User: The target is a response regulatory domain-containing protein from an Acidobacteriota bacterium, possibly just one domain of it, and the binder is a nanobody.

Target sequence: MPRVLIVDDQKFVRDALRDLLAAKEPYWELSEAANGHEAVDLVRRTTPEVVVLDIVMDGMGGVAAAYEIQAIAPETKIVFISTHYTVGEASIITHLVGTGAFVQKADTARLLIPTIKRLLEEAGQPA

Starting nanobody: QVQLVESGGGLVQPGRSLRLSCAASGYLSRILDMAWYRQAPGKQRELVASISVLGSTNYADSVKGRFTISRDNGKNTVYLQMNSLKPEDTAVYYCNVYGLPYWGQGTQVTVSS

Computed backbone of the complex, before any changes:
């Protein structure tokens, strides 16, 4: 049963993502964090398989959170979400963090679950 | 790649001001948290000021009210305005992408009469 942590500083976004995932994947265990520090603390305690992580958050931003998450839980997969990002920004983040898939917030209904499933298959289901 | 180049250091008298700049050779956007650190001889590198992706700032107690961190994402540059400088502020100043190991070469600030 995959554990998925949803991280975004806007409650409306967290609610929408939770509702999307719960409706389509009722066996996934969902948790939430409102900021990067809370996300890192939850990852340290619970080591979720996937973190869905907003890039632009106040305080500890998504890139810094992802870097820390990879240091403490290298098996945890990261899906970055953002209202807007460029190929250049995605490339910089991948270079800095060493990993991560990217989904624009407008595309989450179509792409988020397939992206998470792909990452779970890569991590937990060798050949 | 991300490379960080600090500039604006120098020798100044106590009570004077300097403005440090940090230019990134890569894309320095509003998606990266940035910080200034300093290291005096024989001491550990310490956080001086930070600025989040949304503009939220934090300062070490020793510089609060005297130093101001800011960013210009259009120029890929982060600034540290240092007012009312004291001899205790003498150090090499480094900028960094928050939480990541990408250090520039630093810029020396010496406050001496």
């Amino acid at each position: 049963m995959p554990r998925v942590l949803i991280v975004d500083d806007q409650k409306f976004v967290r609610d929408a993502l939770r509702d999307l995932l719960a409706a389509k994947e009722p066996y996934w265990e969902l948790s939430e964090a409102a900021n990067g520090h809370e996300a890192v603390d939850l990852v340290r305690r619970t080591t979720p398989e996937v973190v869905v992580l907003d890039i632009v958050m106040d305080g500890m931003g998504g890139v810094a959170a992802a870097y820390e998450i990879q240091a403490i839980a290298p098996e945890t997969k990261i899906v970055f979400i953002s209202t807007h990002y460029t190929v250049g920004e995605a490339s910089i983040i991948t270079h800095l963090v060493g990993t991560g898939a990217f989904v624009q917030k407008a595309d989450t209904a179509r792409l988020l679950i397939p992206t998470i499933k792909r990452l779970l298959e890569e991590a937990g289901q060798p050949a | 790649q991300v490379q960080l180049v600090e500039s604006g250091g120098g020798l100044v008298q106590p009570g004077r001001s300097l403005r440090l700049s940090c230019a990134a050779s890569g894309y320095l956007s509003r998606i990266l948290d940035m910080a200034w650190y300093r290291q005096a001889p024989g001491k550990q590198r310490e956080l001086v000021a930070s600025i989040s992706v949304l503009g939220s700032t934090n300062y070490a107690d020793s510089v609060k009210g005297r130093f101001t961190i800011s960013r210009d994402n259009g120029k890929n540059t982060v600034y540290l305005q240092m007012n009312s400088l004291k001899p205790e502020d003498t150090a090499v100043y480094y900028c960094n992408v928050y939480g990541l190991p990408y250090w520039g070469q630093g810029t020396q600030v010496t406050v001496s009469s």

What is the site like?

Reply: Numbering each chain sequentially, the target offers helix residues V63, A64, Y67, I92, I93 and L96, a largely hydrophobic set, plus the acidic E89. Loops contribute I55 through G61, including the acidic D58, along with H84 and Y85. All structures and binding changes here are computed, not measured.

User: If we introduce I31->L in the nanobody's CDR1, should we expect improvement?

Reply: Yes, a large improvement is expected. Leucine lies against the target's I55, E89 and I93, as isoleucine does, and the binder's L100 gains contact with the target's V63. Moving the side-chain branch outward may let the loop settle more snugly. This design becomes the current lead.

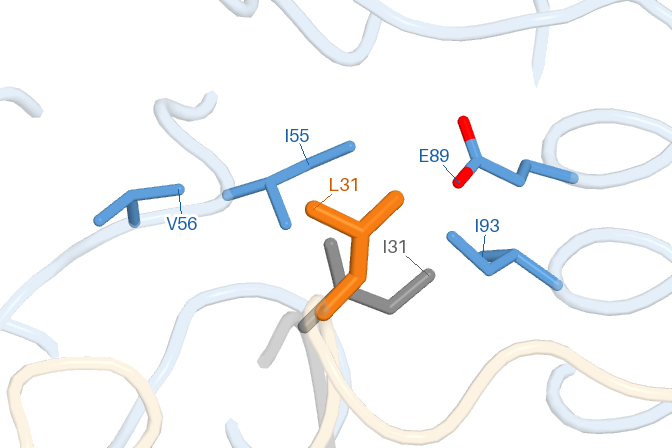
I31->L beside target I55, V56, E89 and I93, with the old side chain gray, the new one orange and target residues blue. Dashes in these pictures mark polar contacts in a single prediction; some don't hold up in repeat predictions, and the text doesn't count them.

User: Does L31->R help or hurt?

Reply: It is predicted to hurt badly. Leucine's contacts with the target's I55, E89 and I93 give way to a complex that cannot be modelled reliably. Despite the nearby acid, a long, charged side chain probably suits the two isoleucines poorly. L31 stays.

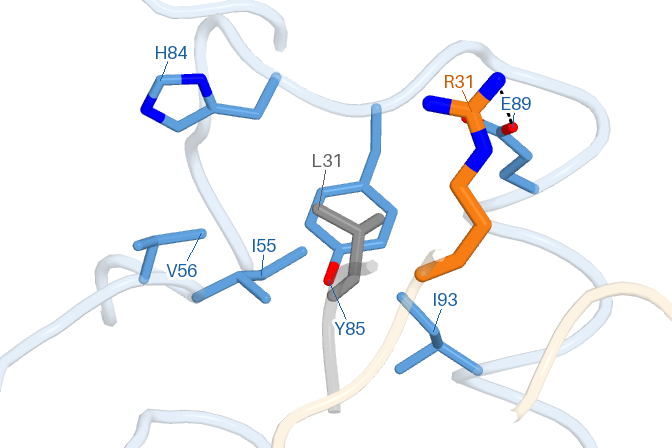
L31->R with target I55, H84, Y85, E89 and I93.

User: What's the effect of L28->A in CDR1 together with L54->G in CDR2?

Reply: Positive, by prediction. L28 only grazes the target's I92, whereas A28 rests against both E89 and I92. G54 gives up leucine's packing on the target's V56 and D58, but the binder's S52 now meets target G59, and its S56 backbone hydrogen-bonds to D58. Smaller side chains may let both loops approach more closely, though neither substitution can be credited alone. Both join the current lead.

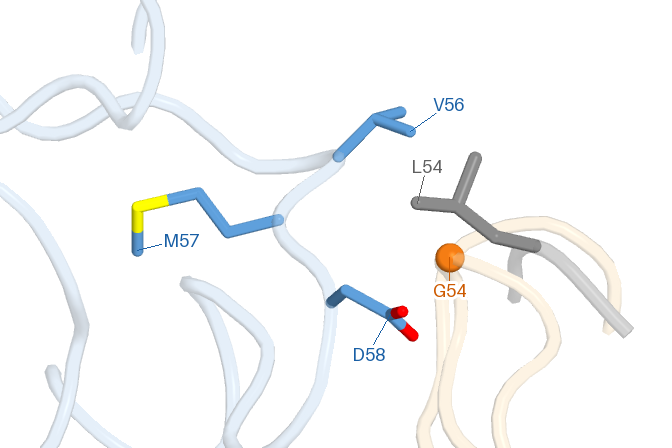
L54->G with target V56, M57 and D58.

User: What is the net effect on binding of L100->A in CDR3?

Reply: A large predicted loss. Leucine spans the target's V63, A64, Y67 and L96, while alanine reaches only Y67. The binder's D33 gains contact with A64, but its S52 loses D58 and G59, and its Y102 loses a hydrogen bond to the L96 backbone. Alanine seems too small to fill this hydrophobic patch, so L100 remains.

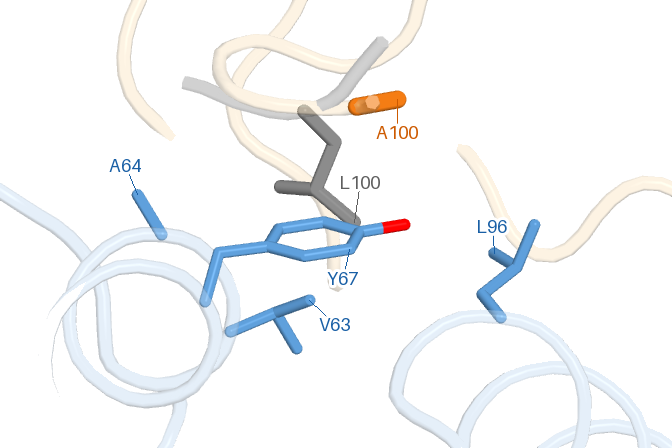
L100->A with target V63, A64, Y67 and L96.

User: With R30->K and L32->Y in CDR1, does the nanobody hold on as well as before?

Reply: No, it is predicted to hold far less well. In the current lead, R30 forms a salt bridge with the target's E89 and a hydrogen bond to the H84 backbone, while L32 sits against V63 and L96. The variant has no dependable placement. Lysine's different reach or tyrosine's bulk could be responsible, and this design cannot separate them. Neither is kept.

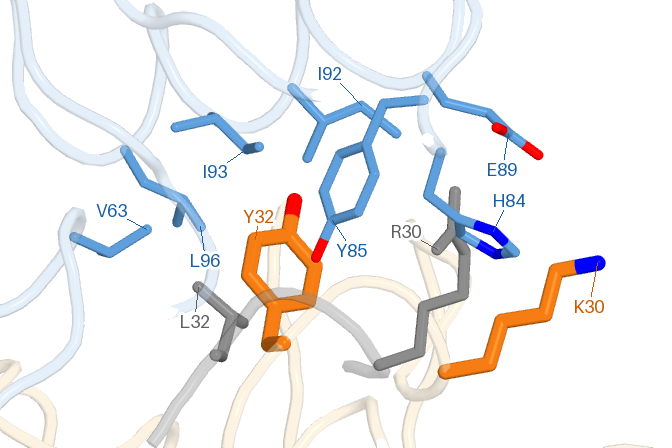
R30->K and L32->Y with target V63, H84, E89 and L96.

User: What is the expected effect of L100->Y?

Reply: It is expected to diminish binding. Of leucine's partners on the target, tyrosine keeps L96 but loses V63, A64 and Y67. The binder's D33 again picks up A64, while its S52 and S56 lose their hydrogen bonds to D58. With alanine also faring poorly, the patch appears to favor leucine's particular size and shape, and L100 stays.

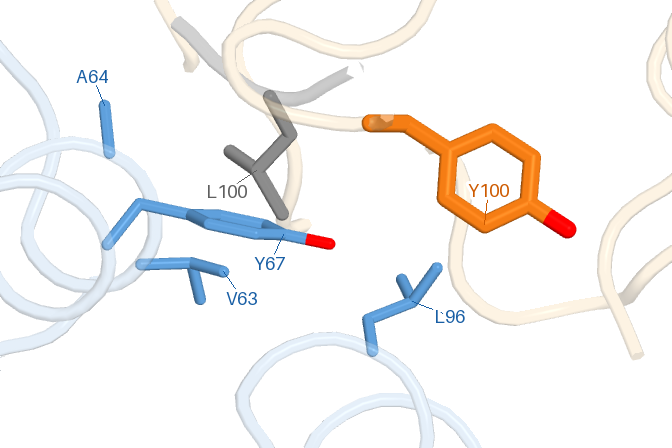
L100->Y with target V63, A64, Y67 and L96.

User: Should we expect P101->I in CDR3 to improve the binder?

Reply: No, expect a steep decline. Proline lies against the target's Y67, and with isoleucine the binding arrangement becomes uncertain. Proline's ring may both stack well on the aromatic side chain and hold CDR3 in shape. P101 is retained.

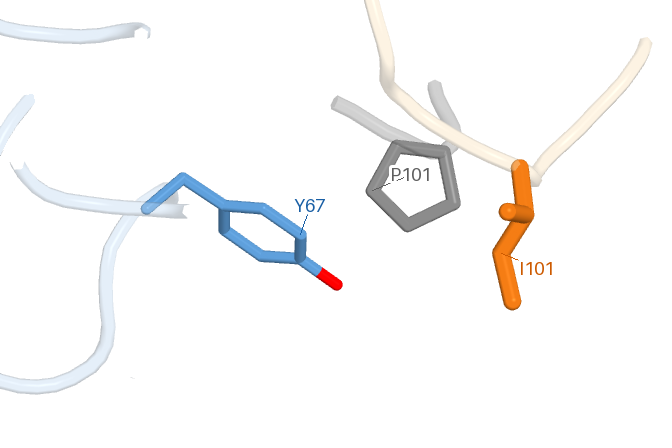
P101->I near target Y67, with the variant laid onto the earlier design's pose.

User: Is D33->E in CDR1 a help or a hindrance?

Reply: A major hindrance, in the prediction. Aspartate hydrogen-bonds to the backbone of the target's G61, while the glutamate variant cannot be placed with confidence. The charge is unchanged, so the extra methylene is the likely problem, since a hydrogen bond to backbone needs precise reach. D33 stays.

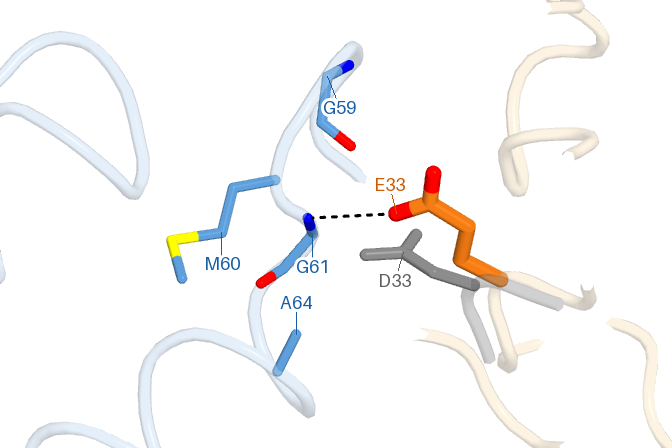
D33->E with target G59, M60, G61 and A64.

User: What does R30->L do to binding?

Reply: Negative, and strongly so, as modelled. Arginine's salt bridge with the target's E89 and hydrogen bond to the H84 backbone vanish, and leucine finds no consistent partner. The binder's Y102 also loses its bond to the target's L96 backbone. This spot seems to need a long, positive hydrogen-bond donor, so R30 remains.

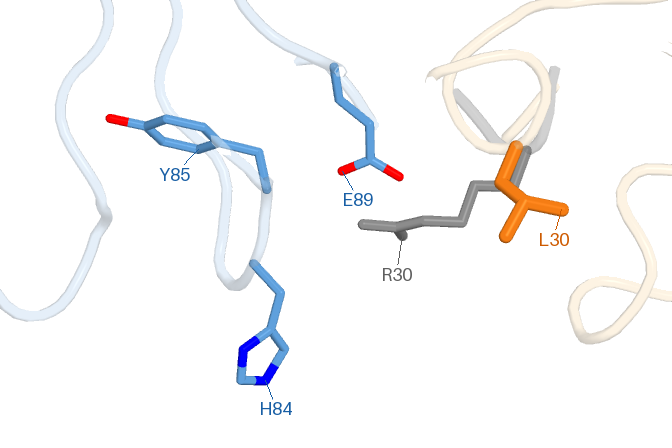
R30->L with target H84, Y85 and E89.

User: What is the net result of giving the current lead V53->W in CDR2?

Reply: A large net loss in predicted binding. Valine nestles against the target's V56, but tryptophan leaves no trustworthy model of the complex. Its indole is probably too bulky for the space beside this target loop. V53 is kept.

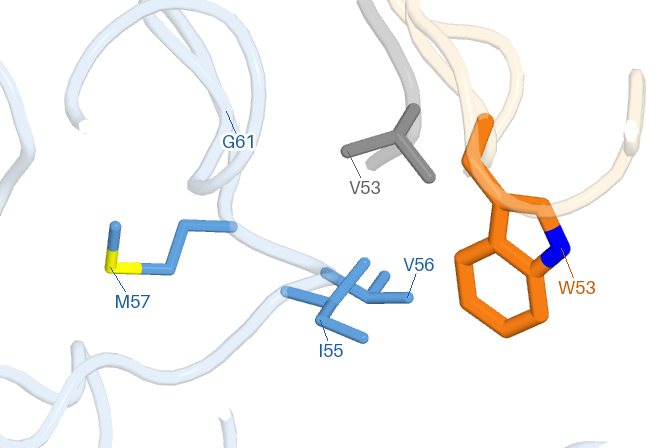
V53->W with target I55, V56, M57 and G61.

User: Does a G99->D variant in CDR3 grip the target as well as before?

Reply: No, its computed grip is much weaker. Glycine just brushes the target's Y67, whereas aspartate brings a negative charge close to the target's E68. The neighboring binder residue L100 also loses contact with V63. Charge repulsion plausibly displaces the loop, and G99 stays.

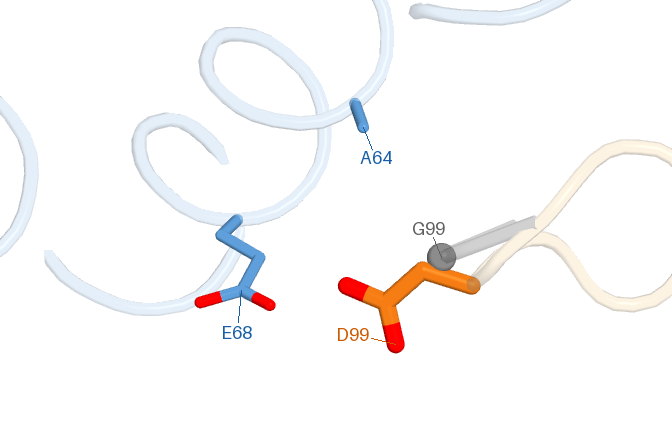
G99->D with target A64 and E68.

User: Briefly, what should G26->T in CDR1 do?

Reply: It is expected to enhance binding. Glycine hardly reaches the target's I92, while threonine packs against it. The added side chain, with its methyl group, likely covers more of this hydrophobic residue. T26 is carried into the current lead.

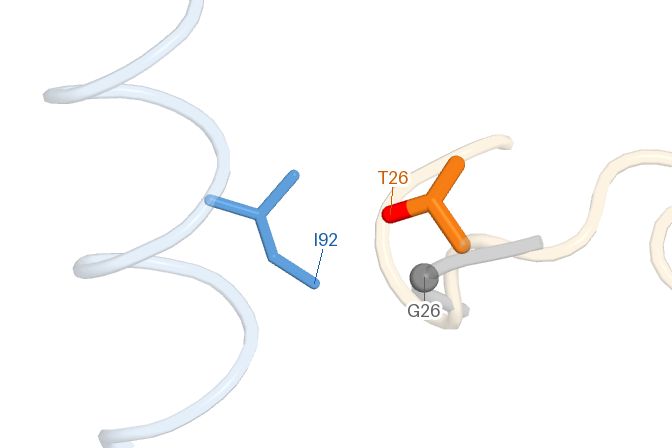
G26->T with target I92.

User: If we introduce L32->Y by itself, should the binder improve?

Reply: No, expect a sharp decline. Leucine fits against the target's V63 and L96, and with tyrosine the docking is again unresolved. A larger ring with a polar tip probably cannot fit there. This substitution could explain the earlier paired result, leaving the effect of R30->K alone unknown. L32 stays.

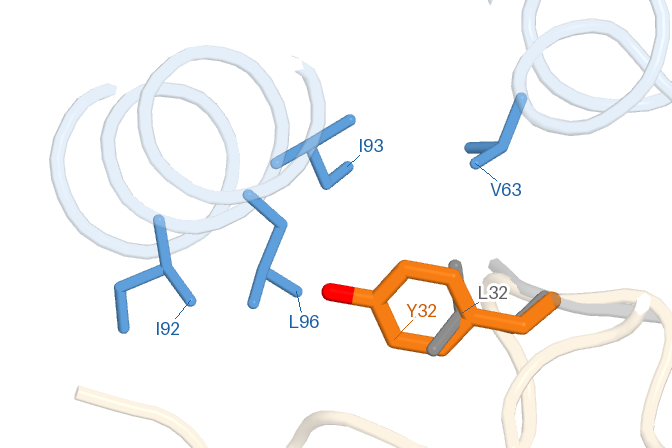
L32->Y with target V63, I92, I93 and L96.

User: Does Y102->V in CDR3 help or hurt?

Reply: It helps, according to the prediction. Tyrosine packs against the target's L96 and hydrogen-bonds to its backbone, while valine makes only glancing contact. The contacts do not explain the gain, though they suggest that this hydrogen bond is dispensable. V102 enters the current lead.

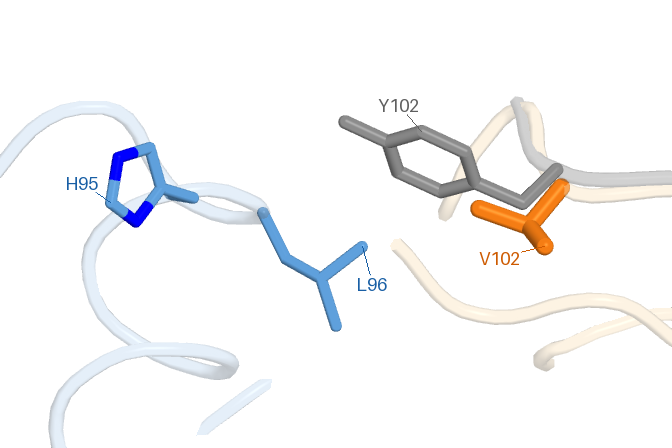
Y102->V with target H95 and L96.

User: What's the effect of P101->L?

Reply: Strongly negative, as computed. Leucine scarcely meets the target's Y67, on which proline rests, and a new contact between the binder's Y27 and the target's E89 does not compensate. Alongside the isoleucine result, this suggests that proline's ring or rigidity matters more than hydrophobicity alone. P101 remains.

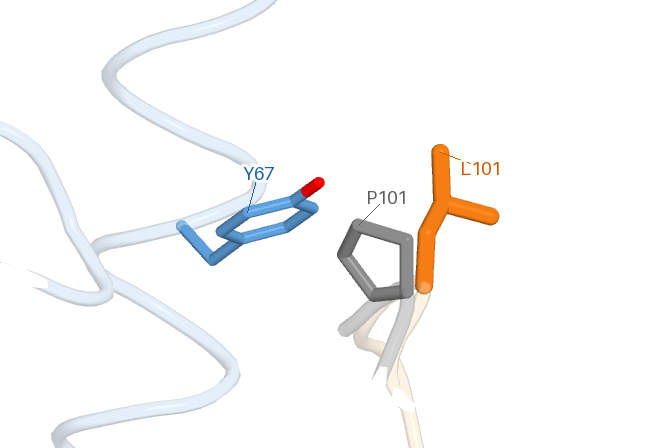
P101->L with target Y67.

User: What is the net effect of A28->P in CDR1?

Reply: A net loss in predicted binding. Proline keeps alanine's contacts with the target's E89 and I92 and adds I93, while the binder's Y27 gains I92 and L96. However, the binder's T26 comes off I92, and its framework residue V2 comes off L96. Proline may reshape the loop, trading away more useful contacts than it adds. A28 stays.

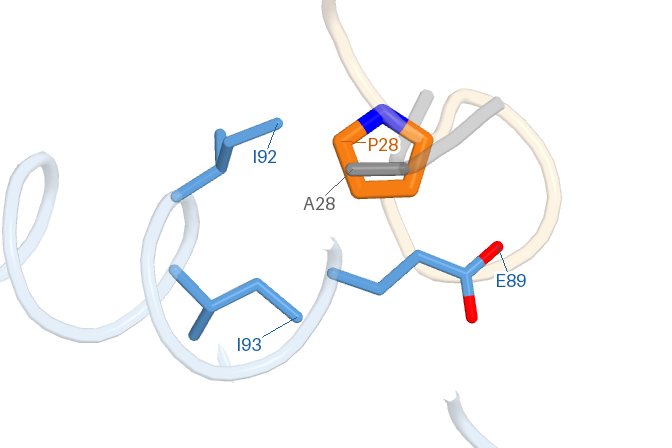
A28->P with target E89, I92 and I93.

User: Which design is best overall?

Reply: The one combining G26->T, L28->A, I31->L, L54->G and Y102->V. It is predicted to bind far better than the starting nanobody, and its interface is modelled with confidence.

Final nanobody: QVQLVESGGGLVQPGRSLRLSCAASTYASRLLDMAWYRQAPGKQRELVASISVGGSTNYADSVKGRFTISRDNGKNTVYLQMNSLKPEDTAVYYCNVYGLPVWGQGTQVTVSS

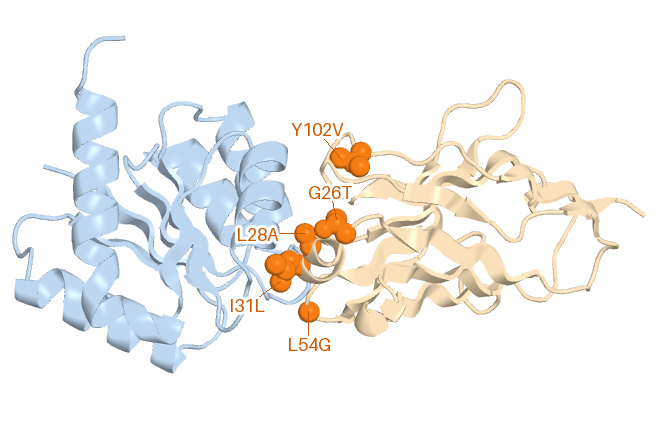
The whole final complex, with the target pale blue, the binder pale orange and side chains that differ from the start as orange spheres.

User: So what does this target want from a binder?

Reply: The predictions favor leucines at the hydrophobic center: binder L31 against the target's I55 and I93, L32 against V63 and L96, and L100 across V63, A64, Y67 and L96. Beside them, they favor proline at binder position 101 against the target's Y67, and compact side chains, T26 and A28, against its I92.

The favored polar anchors are binder R30, reaching the target's E89 and H84 backbone, and the short D33, reaching its G61 backbone. In CDR2, V53 suits the target's V56, while S52, G55 and S56 hydrogen-bond to its D58. Glycine at binder position 54 is favored as tested, together with A28, and valine is preferred to tyrosine at 102.

The predictions argue against large aromatics at binder positions 32, 53 and 100, alanine at 100, arginine at 31, leucine at 30, a longer acid at 33, proline at 28, swapping proline 101 for a branched side chain, and an acid at 99 near the target's E68.